# Edits to a minibinder against 4a-hydroxytetrahydrobiopterin dehydratase

A phenylalanine on a helix marks one end of this site on 4a-hydroxytetrahydrobiopterin dehydratase from Pseudomonadota. Beside the helix runs a β-strand, and at the far end lies a histidine-bearing loop. A 63-residue minibinder meets them with its third strand, its helix and the loop joining the two. All structures and binding effects here are computed, not observed.

Target sequence: MSFTARPTMGLSMETTPENQDPFCEACQPDALVIDAAQLSGFLASASDWEVRTDDTRRYLSATFKFGNFAEAYAYGARVAALADEHGHHPRITIEYGRATIEWWSHKIGDIHALDVELAGLTQELSVSG

Starting binder: QDKEFKVTNILEDGDFEIEGELYVSKDSAYITFPYYDDGKKGYMKKILDKLYNLYIKFKKLLQ

Predicted complex (target, then binder):
């Protein structure tokens, strides 16, 4: 049985363009692809992350493990909040016992410096412990 | 045959485009939530929370 539903946010998006939204360099069509040395440096220090390529994009991907769906969701929700604060968002996939986070910049189909920065912050959220 | 629930193409009152997917069956589930690259304070957490609440509801219906 398939069921399609349209969730309703209880909050309307109220935009006054003056000074309420973060500026997202990665969201711009002329955003620069990350410098190769900077990317290599990040990957060398952040073993959970890898670069993947598909037909439409090159992106950073990491999968974090948890004990169940609820724990994976709780982590995903913290990543979503981080993304909301920066005005730039990853793909988040929650499954039983894992959360997969993919960072890239849609307008360029590639990795921007902000994606690397946010991947680092995403890693810091995964566990201190 | 086990029942399943799937929700796709989550739209918010015309203010922005959000596309996500929730799938729930007896022994499998996922939420996948694509990116939105609009440079604004986003709603990703709010929508993810709503998808999770639907997951809980659908799980109960499958019991």
């Amino acid at each position: 049985m398939s069921f399609t539903a349209r969730p309703t946010m209880g909050l309307s998006m109220e935009t006054t363009p003056e000074n309420q939204d973060p500026f997202c360099e990665a969201c711009q069509p002329d955003a620069l692809v990350i410098d190769a040395a900077q990317l290599s440096g990040f990957l060398a220090s952040a073993s959970d992350w890898e670069v993947r390529t598909d037909d439409t994009r090159r992106y950073l991907s990491a999968t974090f493990k948890f004990g169940n769906f609820a724990e994976a969701y709780a982590y995903g929700a913290r990543v979503a909040a981080l993304a909301d604060e920066h005005g730039h968002h990853p793909r988040i996939t929650i499954e039983y016992g894992r959360a997969t986070i993919e960072w890239w910049s849609h307008k360029i189909g590639d990795i921007h410096a902000l994606d690397v920065e946010l991947a680092g912050l995403t890693q810091e959220l995964s566990v201190s412990g | 045959q086990d029942k399943e629930f799937k929700v796709t193409n989550i739209l918010e009152d015309g203010d922005f485009e959000i596309e996500g997917e929730l799938y729930v069956s007896k022994d499998s589930a996922y939420i996948t939530f694509p990116y939105y690259d609009d440079g604004k304070k986003g709603y990703m957490k709010k929508i993810l929370d709503k998808l999770y609440n639907l997951y809980i509801k659908f799980k109960k219906l499958l019991q």

Each mutant is made from the template, the best design so far. Edited residues belong to the binder, and the partners they touch belong to the target.

## 1. K6Y+N9A+P34N

K6 and N9, on the first strand, have no lasting partners, while P34, on the third, grazes target P90 and R91. This mutant's predicted binding is stronger than the starting binder's, and it becomes the template.

The binder repositions, but Y6 and A9 remain without partners and N34 only brushes R91. The contacts do not explain the gain.

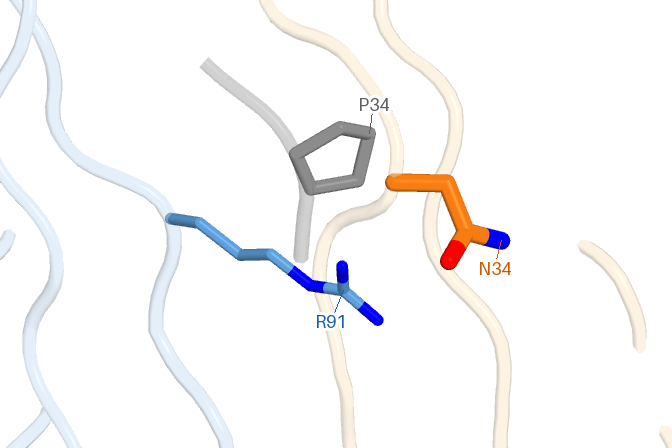
P34N beside target R91, with the old side chain gray, the new one orange and the target blue. Only one of the repeated predictions is pictured each time, with dashes for its possible hydrogen bonds; the text counts only contacts that most of the models share.

## 2. E17R+D38P

E17, on the second strand, has no steady partner. Loop residue D38 rests against target C27 and hydrogen-bonds to H88 and H89. In silico, these edits should raise affinity, and both are carried forward.

P38 keeps only C27, but in the adjusted pose binder D15 forms a salt bridge with target K107 and binder K41 meets target P22. Proline may help by stiffening the loop, though its effect is not separated from that of R17.

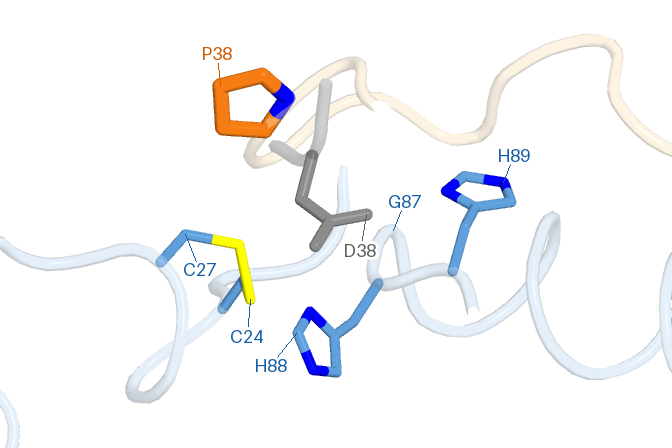
D38P near target C24, C27, G87, H88 and H89.

## 3. D15A+G42A+L48M

D15 pairs with target K107, loop residue G42 skims D84 and H89, and helix residue L48 lies against Y73, G76 and A77. Our model suggests that the edits hinder recognition, so the template stays.

The salt bridge disappears, A42 presses on D84, and M48 trades G76 and A77 for I92. Branched leucine may fit the target helix better, or the methyl added at 42 may displace the loop.

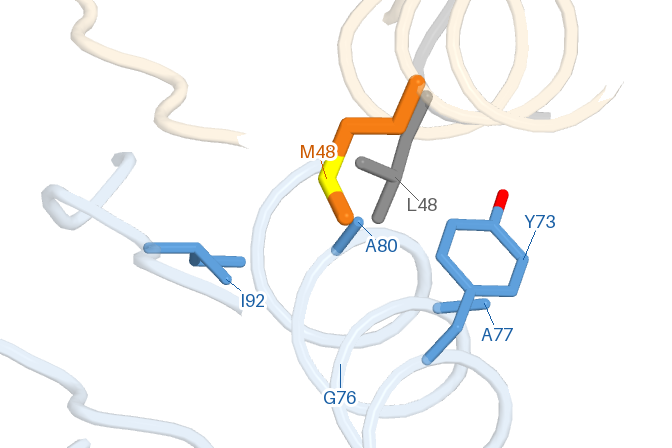
L48M among target Y73, G76, A77 and I92, with the old binder laid onto the new pose.

## 4. I31L+F33G+D37S

I31 contacts target F69 and I94, F33 pairs its backbone with I92, and loop residue D37 grazes G87. Computed affinity stands about level with that of the template, which is retained.

L31 turns to target Y73, S37 brushes C27 and G87, and the backbone bonds to I92 and I94 survive. Strand pairing uses main-chain atoms, which may explain why losing the ring at 33 is tolerated.

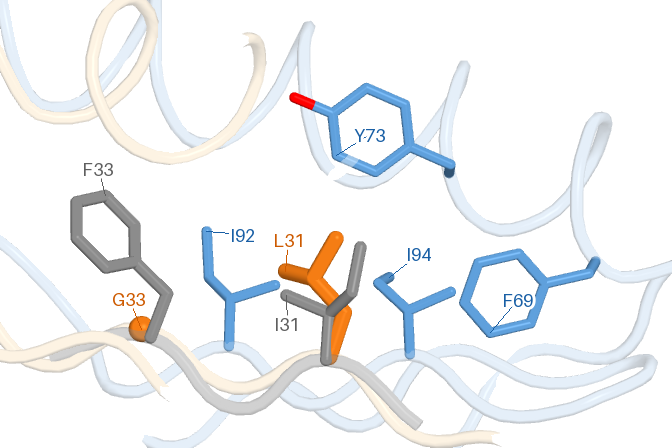
I31L+F33G beside target F69, Y73, I92 and I94.

## 5. D15I+A29E+Y55Q

D15 bridges to target K107, while strand residue A29 and helix residue Y55 both touch F69. Modelled binding is weaker than the template's, and the edits are dropped.

The bridge is lost and the binder moves. E29 and Q55 still reach F69, but charged and polar groups probably make poor neighbours for its nonpolar ring.

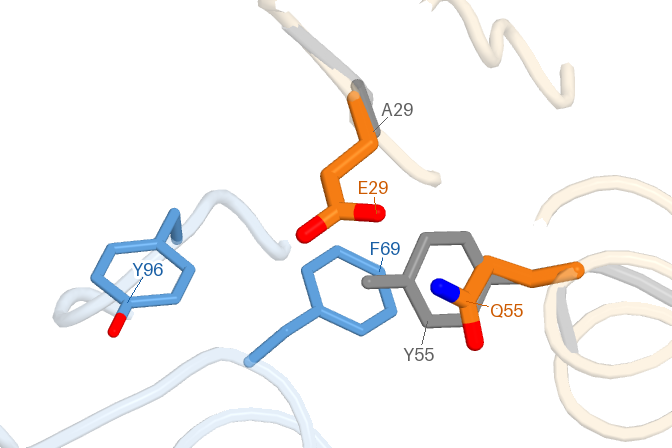
A29E+Y55Q near target F69 and Y96, with the old binder superimposed on the new pose.

## 6. F33D+G39R+M44K

F33 and loop residue G39 make backbone bonds to target I92 and G87, respectively. M44, at the start of the helix, nestles among A80, H89, P90 and I92. In silico, the edits should lower affinity, and none is kept.

D33 stays paired, R39 loses G87, and K44 adds a hydrogen bond to the P90 backbone. That bond may not repay the cost of taking a charge out of water.

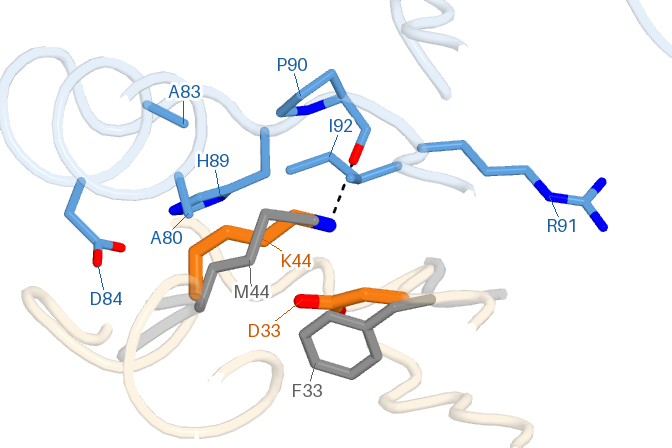
F33D+M44K near target A80, H89, P90 and I92, with the old binder laid onto the new pose.

## 7. Y30A+Y35W+K40L

On the third strand, Y30 skims target F69, I94 and E95, and Y35 leans on H89. Loop residue K40 forms a salt bridge with D21. Our model suggests that this mutant recognises the target less well, so the template stands.

A30 remains peripheral, W35 hydrogen-bonds to H89, and L40 touches D21 without complementing its charge. The lost ion pair or the bulkier ring could be responsible.

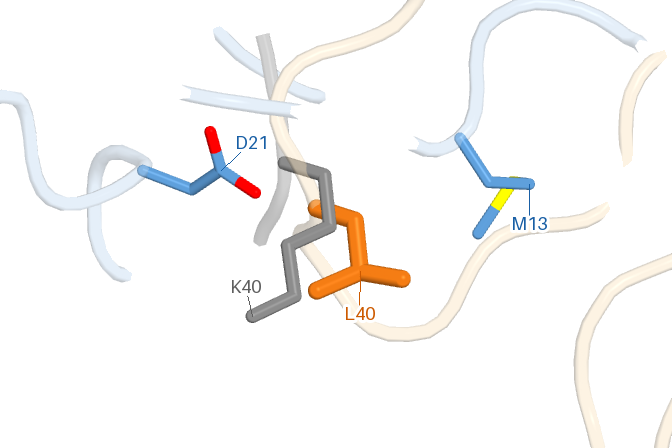
K40L near target M13 and D21, with the old binder overlaid on the new pose.

## 8. A29T+K40E

A29 sits against target F69, and K40 pairs with D21. Predicted affinity falls far below the template's, and the mutant is discarded.

T29 still meets F69, but E40 leaves D21 and only grazes G87. The binder shifts, bringing its V7 to target F3. Repulsion between E40 and D21 is a plausible cause, as is crowding by threonine.

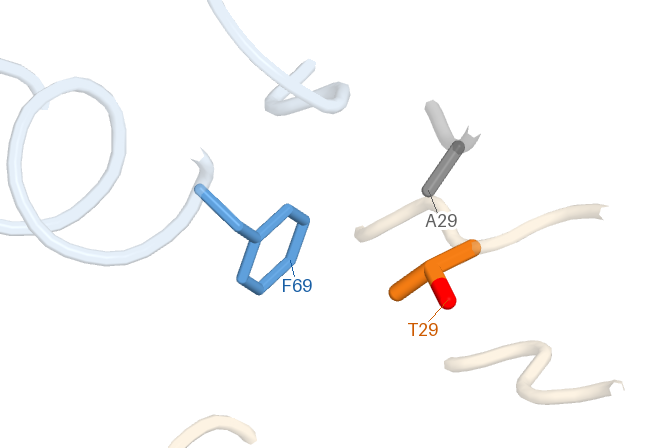
A29T against target F69.

## 9. A29S+I31Y+F33M

A29 and I31 share target F69, and the backbones of I31 and F33 pair with I94 and I92. This mutant is expected to bind much more weakly than the template, which remains.

The pairing holds and Y31 keeps its partners, but S29 makes only glancing contacts. A large tyrosine beside a polar serine probably spoils the fit around F69.

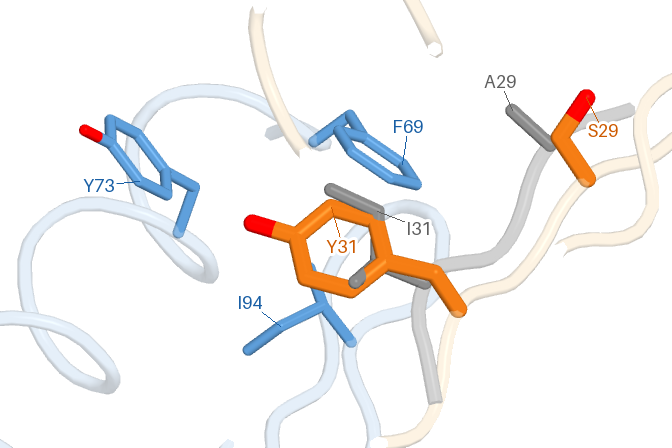
A29S+I31Y beside target F69, Y73 and I94.

## 10. I31V+Y36H+M44F

I31 touches target F69 and I94, strand residue Y36 touches H106, and M44 fills the hollow between A80 and I92. In silico, the edits should lower affinity sharply, and they are not retained.

H36 keeps H106, but the shorter V31 holds only its backbone bond. F44 reaches target A83, while binder residues 43 and 44 lose their backbone bonds to D84. The rigid ring may lever the helix out of place.

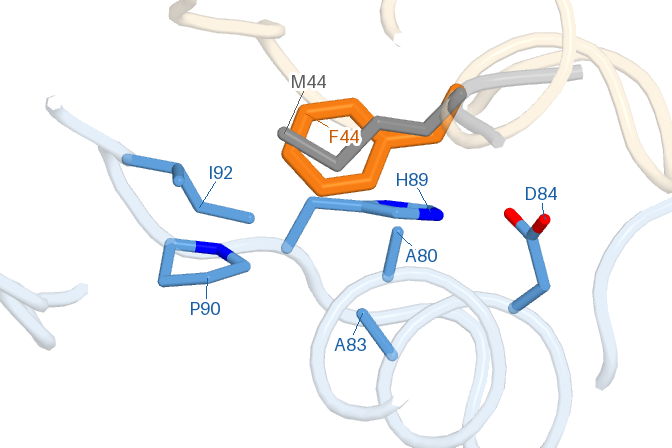
M44F among target A80, A83, D84, H89 and I92, with the old binder laid onto the new pose.

## 11. G39M+G42T+M44W

G39 bonds to the backbone of target G87, G42 lies near D84, and M44 bonds to D84 through its main chain. Our model suggests that the edits greatly hinder recognition, so the template is unchanged.

M39 loses contact. T42 and W44 form new hydrogen bonds to D84, yet the backbone bonds from 43 and 44 vanish again. Added bulk seems to distort the junction of loop and helix.

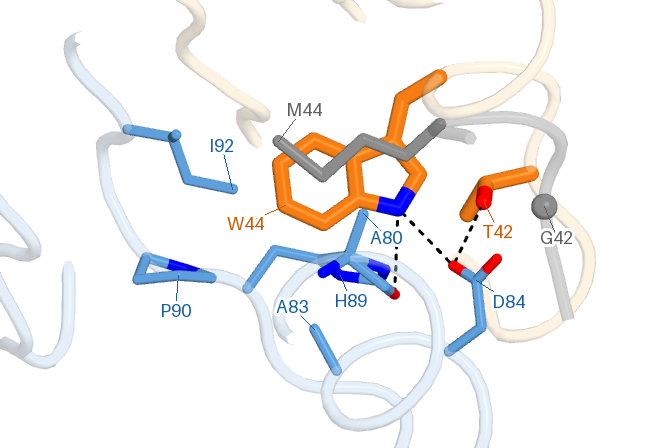
G42T+M44W near target A80, D84, H89 and I92, with the old binder superimposed on the new pose.

## 12. G42E+L48N+Y52V

G42 skims target D84, while L48 and Y52 cover the target helix from F69 to A77. Computed affinity stands far below the template's, and the edits are dropped.

No reliable binding geometry emerges, so any explanation is tentative. The edits remove hydrophobic surface and would place an acid beside D84.

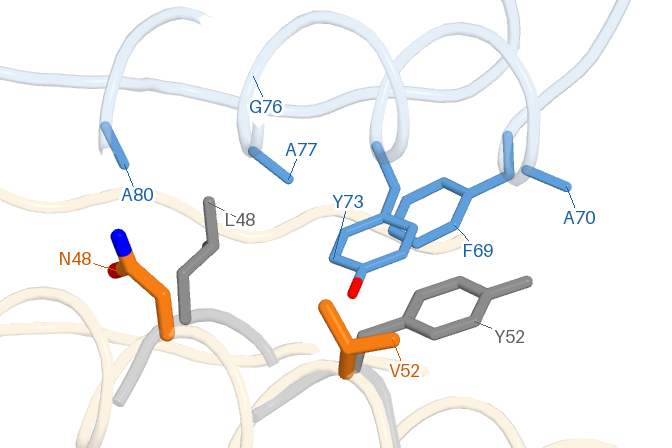
L48N+Y52V near target F69, A70, Y73 and A77, with the mutant laid onto the earlier design's pose.

## 13. I31Q+K41H

I31 rests on target F69 and I94, and loop residue K41 on P22. Predicted binding is weaker than the template's, and neither edit is kept.

Q31 retains only its backbone bond, and H41 leaves P22 for faint contact with D84 and E85. Lost nonpolar contact at either position could account for the decline.

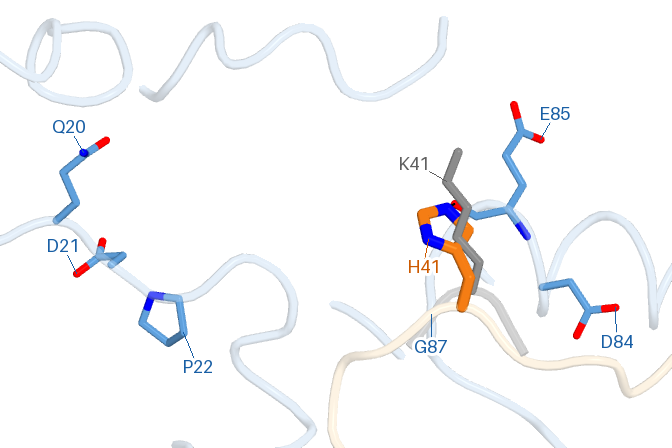
K41H near target D21, P22, D84 and E85.

## 14. Y35D+K41N+D49L

Y35 contacts target H89, K41 contacts P22, and helix residue D49 hydrogen-bonds to Y73. In silico, the edits should reduce affinity, so the template stays.

D35 keeps H89 and N41 adds D21, but L49 cannot make the side-chain bond to Y73. As the binder moves, its Y43 also releases target D84. These losses may outweigh the new contact.

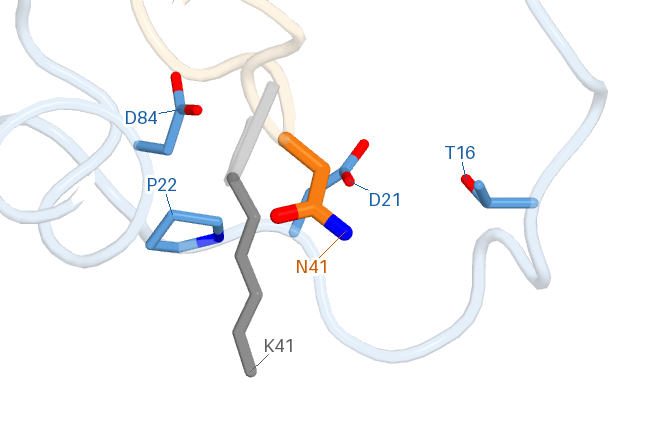
K41N near target T16, D21, P22 and D84, with the old binder overlaid on the new pose.

## 15. Y30V+F33V+Y35A

Along the third strand, Y30 brushes target F69, I94 and E95, F33 pairs with I92, and Y35 lies on H89. Our model suggests that the edits enhance recognition, and this mutant becomes the template.

V30 settles against E95, V33 adds side-chain contact with I92, and A35 keeps H89. Binder F16 and D37 now reach H89 too, although the bridge from binder D15 to target K107 is lost. Smaller side chains may allow a closer fit, and valine suits β-strands, but no edit can be credited alone.

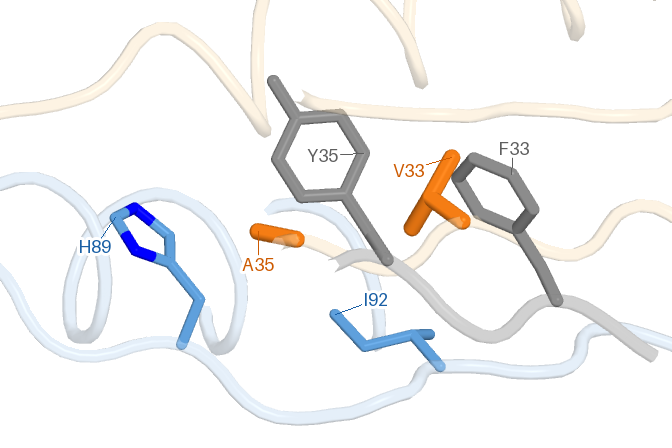
F33V+Y35A beside target H89 and I92.

## 16. K45F+Y55I

On the helix, K45 lies across target A80 and A81 and bonds to D84 through its backbone. Y55 touches F69 and hydrogen-bonds to Y96. Predicted affinity stands below the template's, and the edits are dropped.

F45 exchanges A80 and A81 for A77, and I55 keeps F69 but loses Y96. The missing hydroxyl or the altered fit at 45 may be the cause.

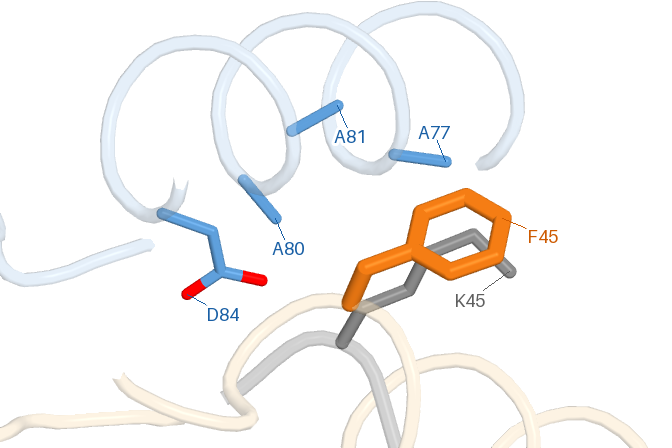
K45F near target A77, A80, A81 and D84.

## What the target wants

The best design is mutant 15, which carries K6Y+N9A+E17R+Y30V+F33V+P34N+Y35A+D38P and is predicted to bind far better than the start.

Final binder: QDKEFYVTAILEDGDFRIEGELYVSKDSAVITVNAYDPGKKGYMKKILDKLYNLYIKFKKLLQ

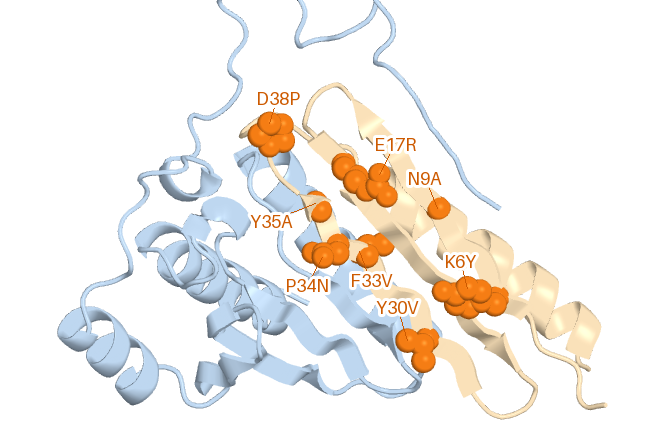
The final complex, with the target pale blue, the binder pale orange and side chains that differ from the start as orange spheres.

Because the edits come in groups, preferences at single positions are inferences. The predictions favour a binder strand paired through positions 31 and 33 with target I94 and I92. They favour alanine at 29 and isoleucine or leucine at 31, near target F69, and compact nonpolar residues together at 30, 33 and 35.

On the binder helix, they favour flexible, uncharged methionine at 44, with the backbone of 43 to 45 bonded to target D84. Binder L48 and Y52 cover the target helix, while D49 and Y55 supply hydrogen bonds to target Y73 and Y96.

The salt bridge from binder D15 appears dispensable. The predictions disfavour replacing the loop glycines at 39 and 42, placing acids opposite target D21 or D84, putting a ring or a charge at 44, and exchanging the nonpolar residues at 29 and 31 for polar ones.